An arginine in a loop marks this site on an HTH iclR-type domain-containing protein, offering both its backbone and its side chain to a 64-residue minibinder. All structures and effects of sequence changes here are inferred by computation rather than measured.

Target: MSGAAVARVLNSLQEEGGLMGTDIAALTDVSKTTVHRWLTGKAAPQPKSELIISDLNYVVQKLRDYYKPENIRLWLHSRHPQLNGERAIDLIHENRTDEVLTIIARLDADAFV

Starting binder: QEILEAERYSEDELVAYDGDREFIFKIEEVEKAEDGDYLVVNNNIFAIIKEDDDYYVQIFPRKQ

Co-folded model of the target and the binder:
């Protein structure tokens, strides 16, 4: 992914997913300063960080139909009984994004048990 | 974002009322949460507030 493409995805995460630079820094195990350098195009993330950012973006895009941006951020940081009480953001960090996507797929079907 | 009291509803459930809307929680999930934690229940996000012997929730709903 080019530096311009990464910056566009990071801006989308902030605007559409309500995420802060500190959230992105914690998710990718880098400093806030490093995230700022990615946002301004002065550096590019390593491939590992790029995959995590891409996974997060895919999740955020799926959640946009259901929550406004500030609540997407809360959803990601909330405990989910459907995830055995874990936070969705932690699963994305652990390369378990498929489990998060599974519970998102239930949002339309989750009117009744 | 109104703070609602969560009251016992049954042996294993709490309830909070927001006007005519009824929000049911499993007591075990609320008890596991720490004060200030967020839970997602029935596609709504709830901030859990524990104060003295009482439970309260704030609701951050899905889009309607």
């Amino acid at each position: 992914m080019s530096g311009a493409a990464v910056a566009r995805v990071l801006n989308s995460l902030q605007e559409e997913g309500g995420l802060m630079g500190t959230d992105i820094a914690a998710l990718t195990d880098v400093s806030k300063t490093t995230v700022h350098r990615w946002l301004t195009g002065k550096a590019a993330p390593q491939p590992k960080s790029e995959l995590i950012i891409s996974d997060l973006n895919y999740v955020v895009q799926k959640l946009r139909d259901y929550y406004k941006p500030e609540n997407i951020r809360l959803w990601l940081h909330s405990r989910h009984p459907q995830l055995n009480g874990e936070r969705a953001i932690d699963l994305i960090h652990e390369n378990r994004t498929d489990e998060v996507l599974t519970i998102i797929a239930r949002l339309d079907a989750d009117a009744f048990v | 974002q109104e703070i609602l009291e969560a009251e016992r509803y049954s042996e294993d459930e709490l309830v909070a009322y927001d006007g005519d809307r009824e929000f049911i929680f499993k007591i075990e999930e609320v008890e596991k949460a720490e004060d200030g934690d967020y839970l997602v229940v029935n596609n709504n996000i709830f901030a859990i507030i524990k104060e003295d012997d009482d439970y309260y929730v704030q609701i951050f709903p899905r889009k309607q």

That arginine, target R79, forms backbone hydrogen bonds with binder Y38 and V40. Binder I45 lies against target Y67, N71, L74 and W75, while binder R62 and K63 meet target Y66 and Y67. Throughout, residues numbered 64 or higher are the target's, and lower numbers are the binder's. Each mutant is built on the incumbent, the best design so far, and compared with it.

## Mutant 1

Problem: Does I45V/P61M strengthen the binder's predicted hold on the target?

Solution: No, predicted binding gets weaker. Strand residue I45 loses a carbon where it meets target Y67, N71, L74 and W75, while loop residue P61 only grazed the target. Poorer packing is plausible, but the mutant cannot be placed reliably and neither replacement is isolated.

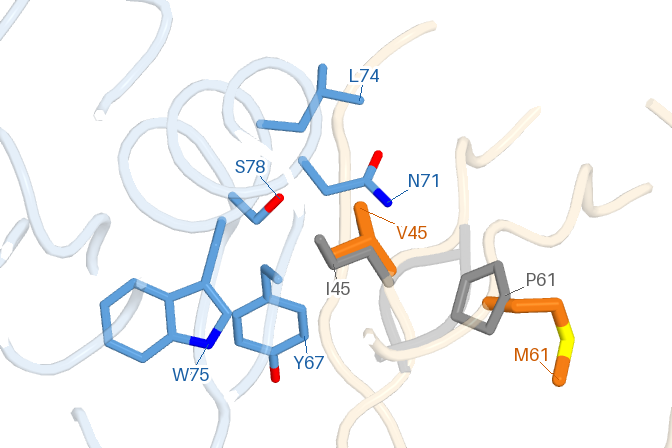
I45V/P61M near target Y67, N71, L74 and W75, with old side chains gray, new ones orange and target residues blue. In every panel, a dashed line is a polar contact in that particular model; the text counts only contacts that most of the models share.

## Mutant 2

Problem: Is the interaction likely to be reinforced by E29R/L39F/R62Y?

Solution: No, it is predicted to be undermined. Helix residue E29 touched target P81, strand residue L39 touched R79, and loop residue R62 touched Y66 and Y67. With no dependable new arrangement, altered charge and added bulk both remain possible causes.

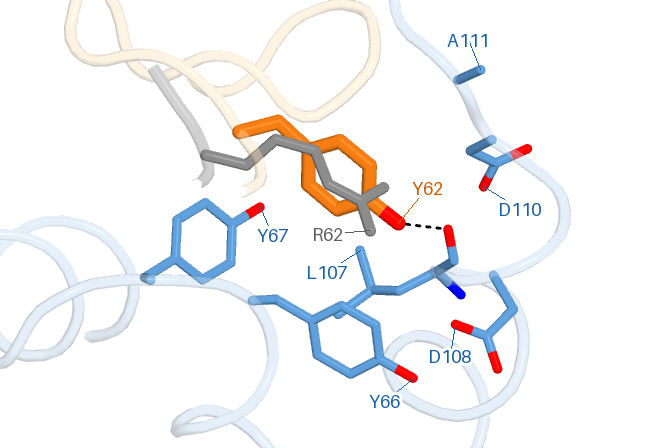
R62Y near target Y66, Y67, L107 and D110.

## Mutant 3

Problem: Does Y38V/F60I hurt predicted binding?

Solution: Yes, it is computed to hurt. Both strand aromatics rested on target L74, and Y38 also on S78. Smaller, beta-branched side chains may cover that patch poorly, although the new contacts are uncertain.

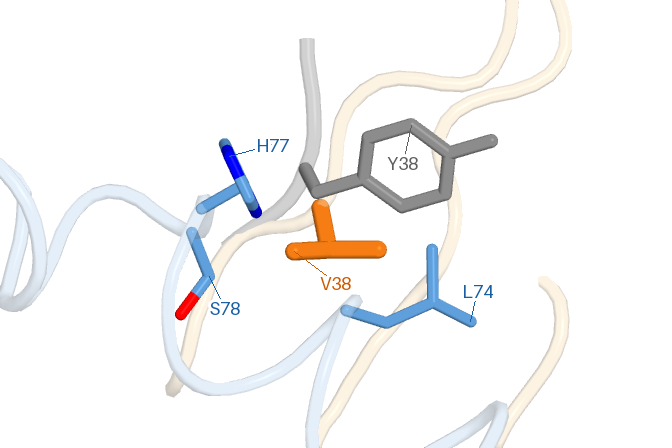
Y38V beside target L74, H77 and S78.

## Mutant 4

Problem: If the F60T mutant were made, would it lose grip?

Solution: Yes, its grip is expected to loosen, and no clear binding mode emerges. This lone replacement shows that position 60 matters, probably because small, polar threonine cannot cover target L74 as phenylalanine does.

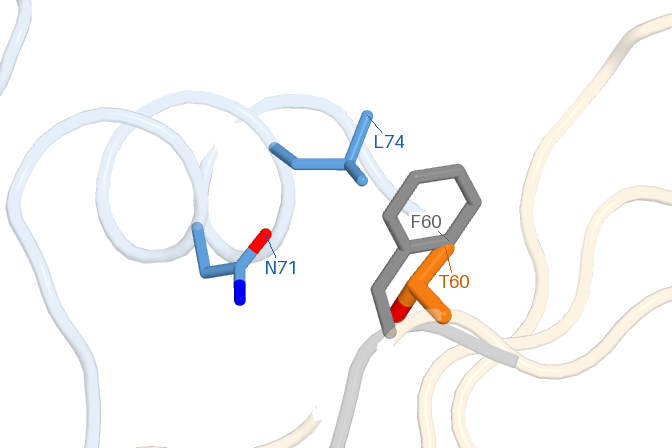
F60T beside target N71 and L74.

## Mutant 5

Problem: Does N43D/D52G enhance binding?

Solution: Yes, it enhances predicted binding and becomes the incumbent. Loop residue 43 keeps its backbone hydrogen bond to target Y67 and its contact with L107, and binder L39 gains target P81. However, D43 puts a like charge near target D110, which N43 lay against, and loop position 52 has no lasting target contact. The contacts do not clearly explain the gain.

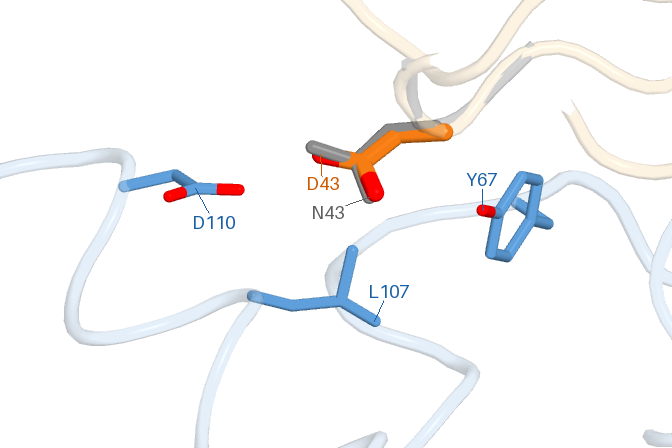
N43D among target Y67, L107 and D110.

## Mutant 6

Problem: Does I45A/F60H/K63R strengthen the binder's hold?

Solution: No, predicted binding gets much weaker, with no trustworthy placement. Alanine and histidine offer less hydrophobic surface where I45 and F60 met target L74. That is a plausible cause, though replacing loop residue K63, which hydrogen-bonded to the backbone of target R64 and Y66, may contribute.

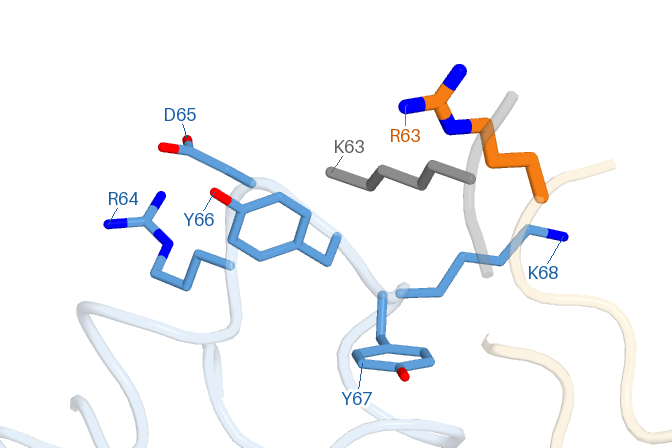
K63R overlaid on the earlier design's pose, near target R64, Y66 and Y67.

## Mutant 7

Problem: Is the interaction likely to be reinforced by E29D?

Solution: Yes, reinforcement is predicted, and D29 is carried forward. This helix residue becomes shorter but keeps its charge and its contact with target P81, so the contacts leave the improvement unexplained.

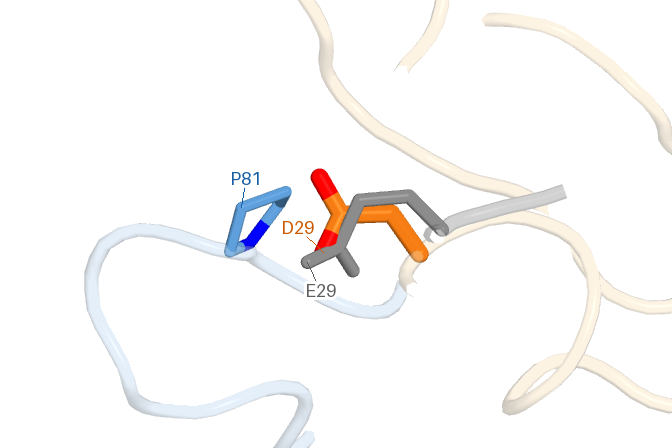
E29D beside target P81.

## Mutant 8

Problem: Does Y38F hurt binding?

Solution: No, modelled binding is essentially unchanged, and the incumbent keeps Y38. Phenylalanine preserves the packing against target L74 and S78 and the backbone bond to R79, suggesting that the hydroxyl adds little.

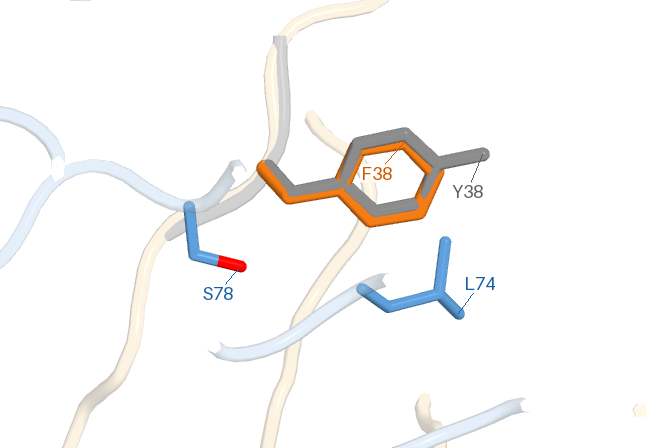
Y38F beside target L74 and S78.

## Mutant 9

Problem: If E28S/Y38L/N42Q were made, would it lose grip?

Solution: No, its predicted grip tightens, and all three replacements enter the incumbent. L38 retains tyrosine's contacts with target L74, S78 and R79, so a ring seems unnecessary. Helix position 28 and loop position 42 make no persistent target contact. Binder D29 eases away from target P81, V40 loses W75, and D37 loses a salt bridge to R79, leaving the source of the gain unclear.

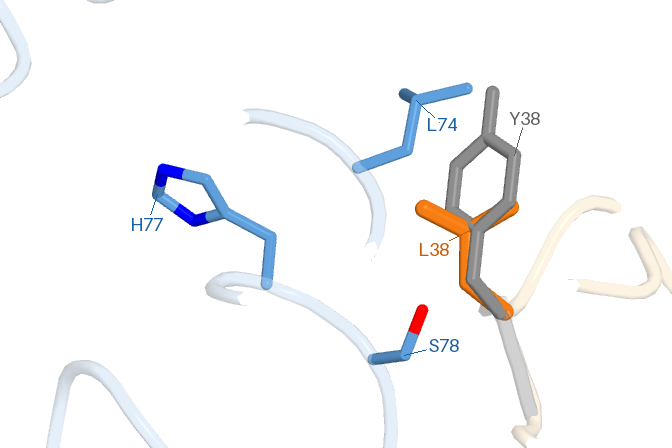
Y38L beside target L74, H77 and S78.

## Mutant 10

Problem: Does Q58I enhance binding?

Solution: No, it greatly reduces predicted binding. Neither side chain at this strand position consistently touches the target, so contacts offer no explanation. An effect on the binder's own fold is possible.

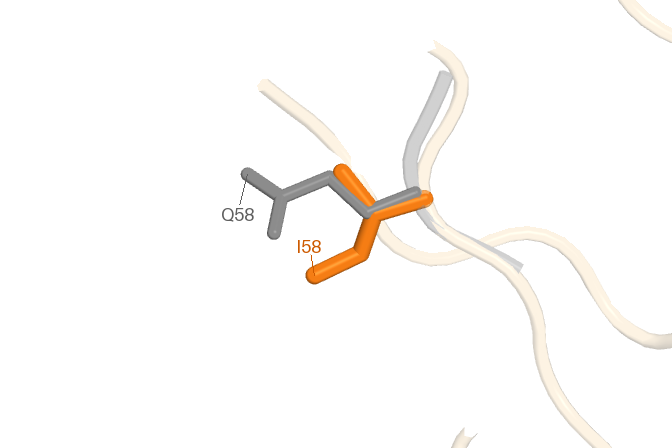
Q58I, with no target residue near enough to draw.

## Mutant 11

Problem: Does V40T/I45D strengthen the binder's hold?

Solution: No, computed binding gets far weaker, and the complex is unresolved. Strand residue V40 lay against target H80, and I45 against a largely hydrophobic patch including L74 and W75. Burying a hydroxyl and a charge there would probably be costly, since both must shed water.

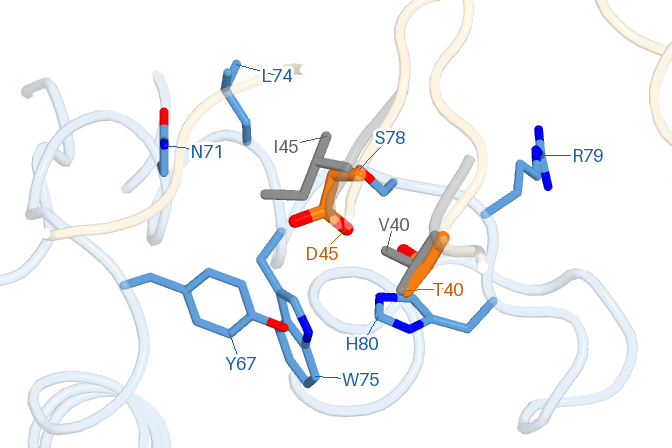
V40T/I45D overlaid on the earlier design's pose, near target Y67, L74, W75 and H80.

## Mutant 12

Problem: Is the interaction likely to be reinforced by L38I/V40M?

Solution: No, it is predicted to be severely undermined. Both positions bonded to the backbone of target R79, and their new contacts are unknown. Because both stay hydrophobic, shape is the likelier problem: earlier branching at 38, extra length at 40, or both.

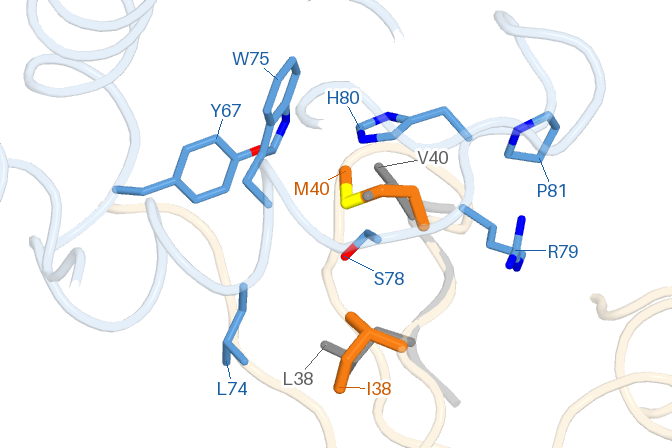
L38I/V40M near target L74, S78, R79 and H80.

## Mutant 13

Problem: Does E34S hurt binding?

Solution: No, predicted binding stays roughly where it was, and the incumbent stands. This loop position has no stable target contact before or after, which may be why its charge is dispensable.

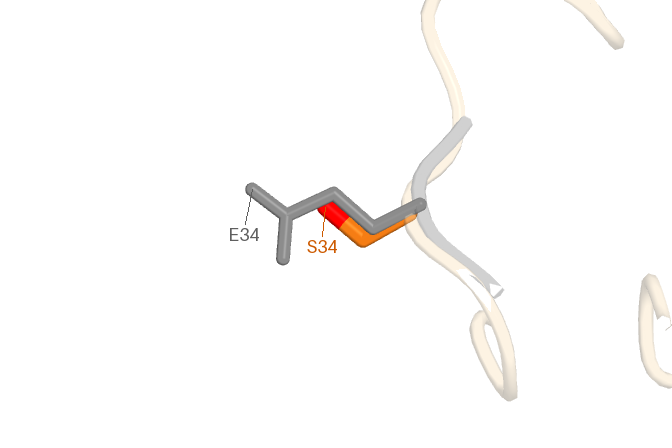
E34S, with no target residue within drawing range.

## Mutant 14

Problem: If D29T/V40E/I45L were made, would it lose grip?

Solution: Yes, its grip is expected to loosen greatly, with no reliable binding mode. D29 only brushed target P81, so suspicion falls more on the new charge where V40 met target H80, or on reshaping I45 against L74 and W75. Their effects cannot be separated.

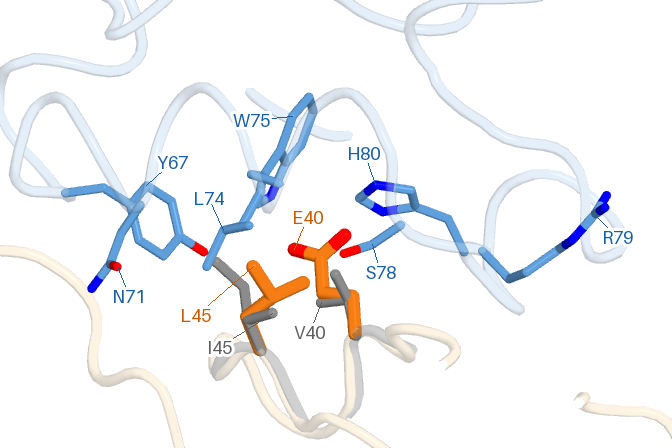
V40E/I45L overlaid on the earlier design's pose, near target L74, W75, R79 and H80.

## Mutant 15

Problem: Does V40E/I45F/K63R enhance binding?

Solution: No, it sharply reduces modelled binding and leaves the binder's placement uncertain. Glutamate again replaces the valine beside target H80, phenylalanine may crowd the patch around Y67 and W75, and arginine may disturb lysine's bond to the R64 backbone. Any could contribute.

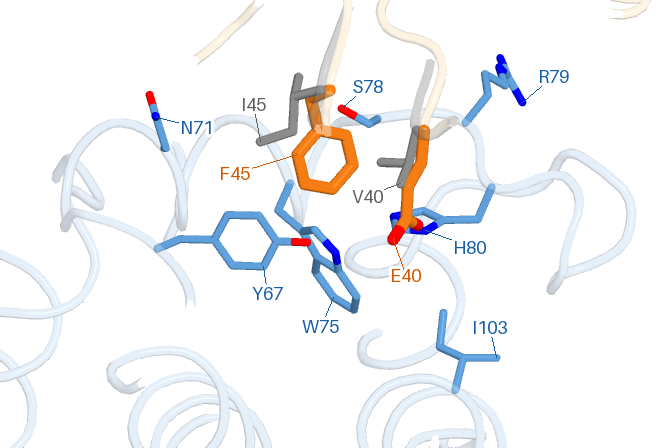
V40E/I45F overlaid on the earlier design's pose, near target Y67, W75, R79 and H80.

## Mutant 16

Problem: Does R62K/K63M strengthen the binder's hold?

Solution: No, predicted binding gets much weaker, although binder D37 regains its salt bridge to target R79. K62 still touches target Y67. M63 keeps the backbone bond to Y66 but packs against Y67 and K68 instead of Y66 and Y67. Lacking lysine's amino group, it loses the hydrogen bond to the R64 backbone, a plausible cause that is not tested alone.

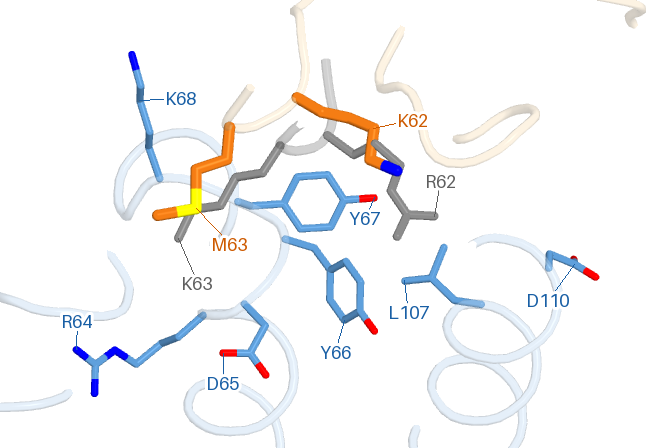
R62K/K63M near target R64, Y66, Y67 and K68.

## Mutant 17

Problem: Is the interaction likely to be reinforced by Y17K/L38Y/L39Y?

Solution: No, it is computed to be badly undermined. Y38 makes the same contacts as leucine, while Y39 keeps target R79 but loses P81. Binder P61 also loses a backbone hydrogen bond to target N71. These losses may outweigh the regained contacts of V40 with W75 and R62 with Y66, or strand position 17, outside the interface, may affect the fold.

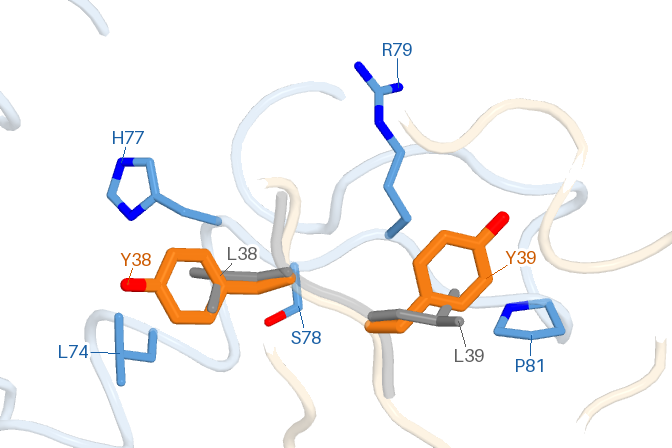
L38Y/L39Y near target L74, S78, R79 and P81.

## Mutant 18

Problem: Does A6L hurt binding?

Solution: Yes, it hurts predicted binding. Neither residue at this loop position steadily engages the target, yet binder P61 again loses its bond to target N71, suggesting an indirect shift.

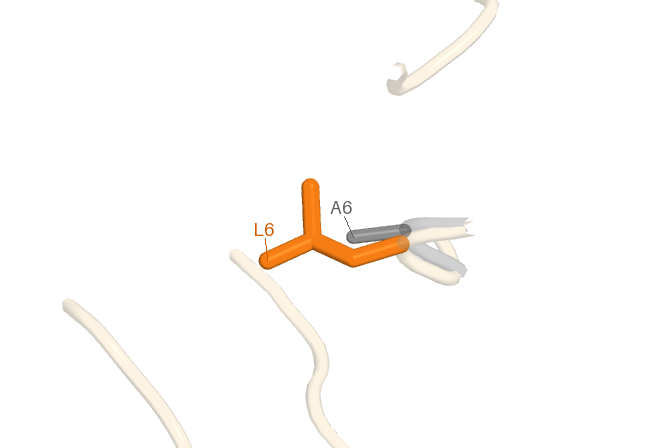
A6L, with no target residue close enough to show.

## Mutant 19

Problem: If L38N/L39T were made, would it lose grip?

Solution: Yes, its predicted grip loosens drastically, and no convincing complex emerges. L38 covered target L74 and S78, while L39 covered R79 and P81. More polar side chains probably cannot reproduce that packing.

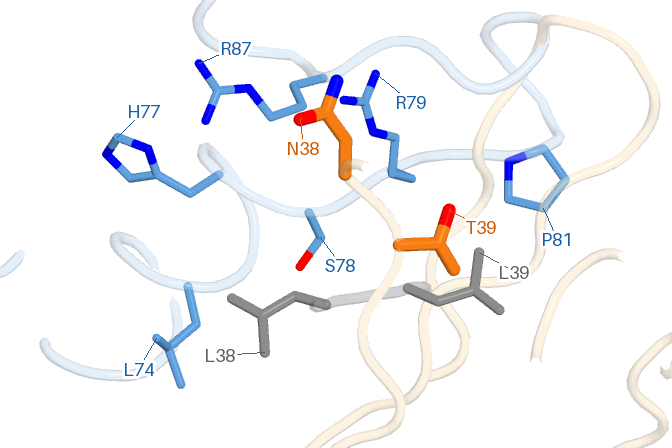
L38N/L39T overlaid on the earlier design's pose, near target L74, S78, R79 and P81.

## The resulting design

The best design is mutant 9, which carries E28S/E29D/Y38L/N42Q/N43D/D52G. It is predicted to bind far better than the start, with a confidently modelled interface.

Final binder: QEILEAERYSEDELVAYDGDREFIFKISDVEKAEDGDLLVVQDNIFAIIKEGDDYYVQIFPRKQ

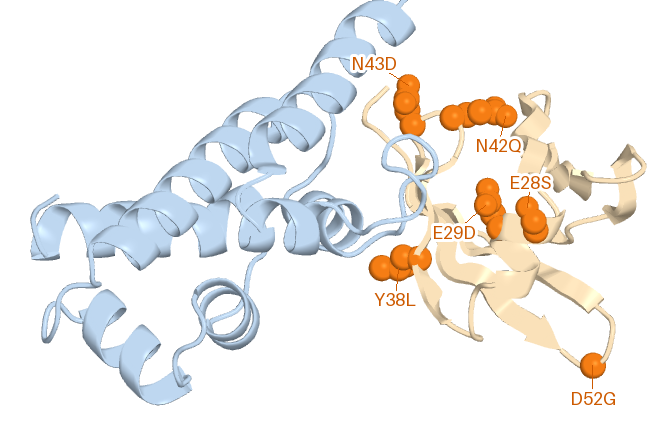
The final complex, with the target pale blue, the binder pale orange and side chains that differ from the start as orange spheres.

## What this target wants

The predictions favor a binder strand that pairs with the backbone of target R79 through positions 38 and 40. Position 38 accepts leucine, tyrosine or phenylalanine against target L74 and S78, with leucine in the best design. Beside it, L39 covers target R79 and P81, and compact V40 meets H80.

They also favor hydrophobic I45 against target Y67, N71, L74 and W75, and F60 against L74. In the binder's loops, the backbones of D43 and P61 bond to target Y67 and N71, while K63 bonds to the backbone of R64 and Y66. At the rim, aspartate is preferred to glutamate at 29.

The predictions argue against polar or charged replacements at 38 to 40, 45 and 60, against beta-branching at 38, and against reshaping V40, I45 or K63, though most of that evidence comes from combined replacements. Q58I and A6L are also best avoided, even though neither makes steady contact with the target.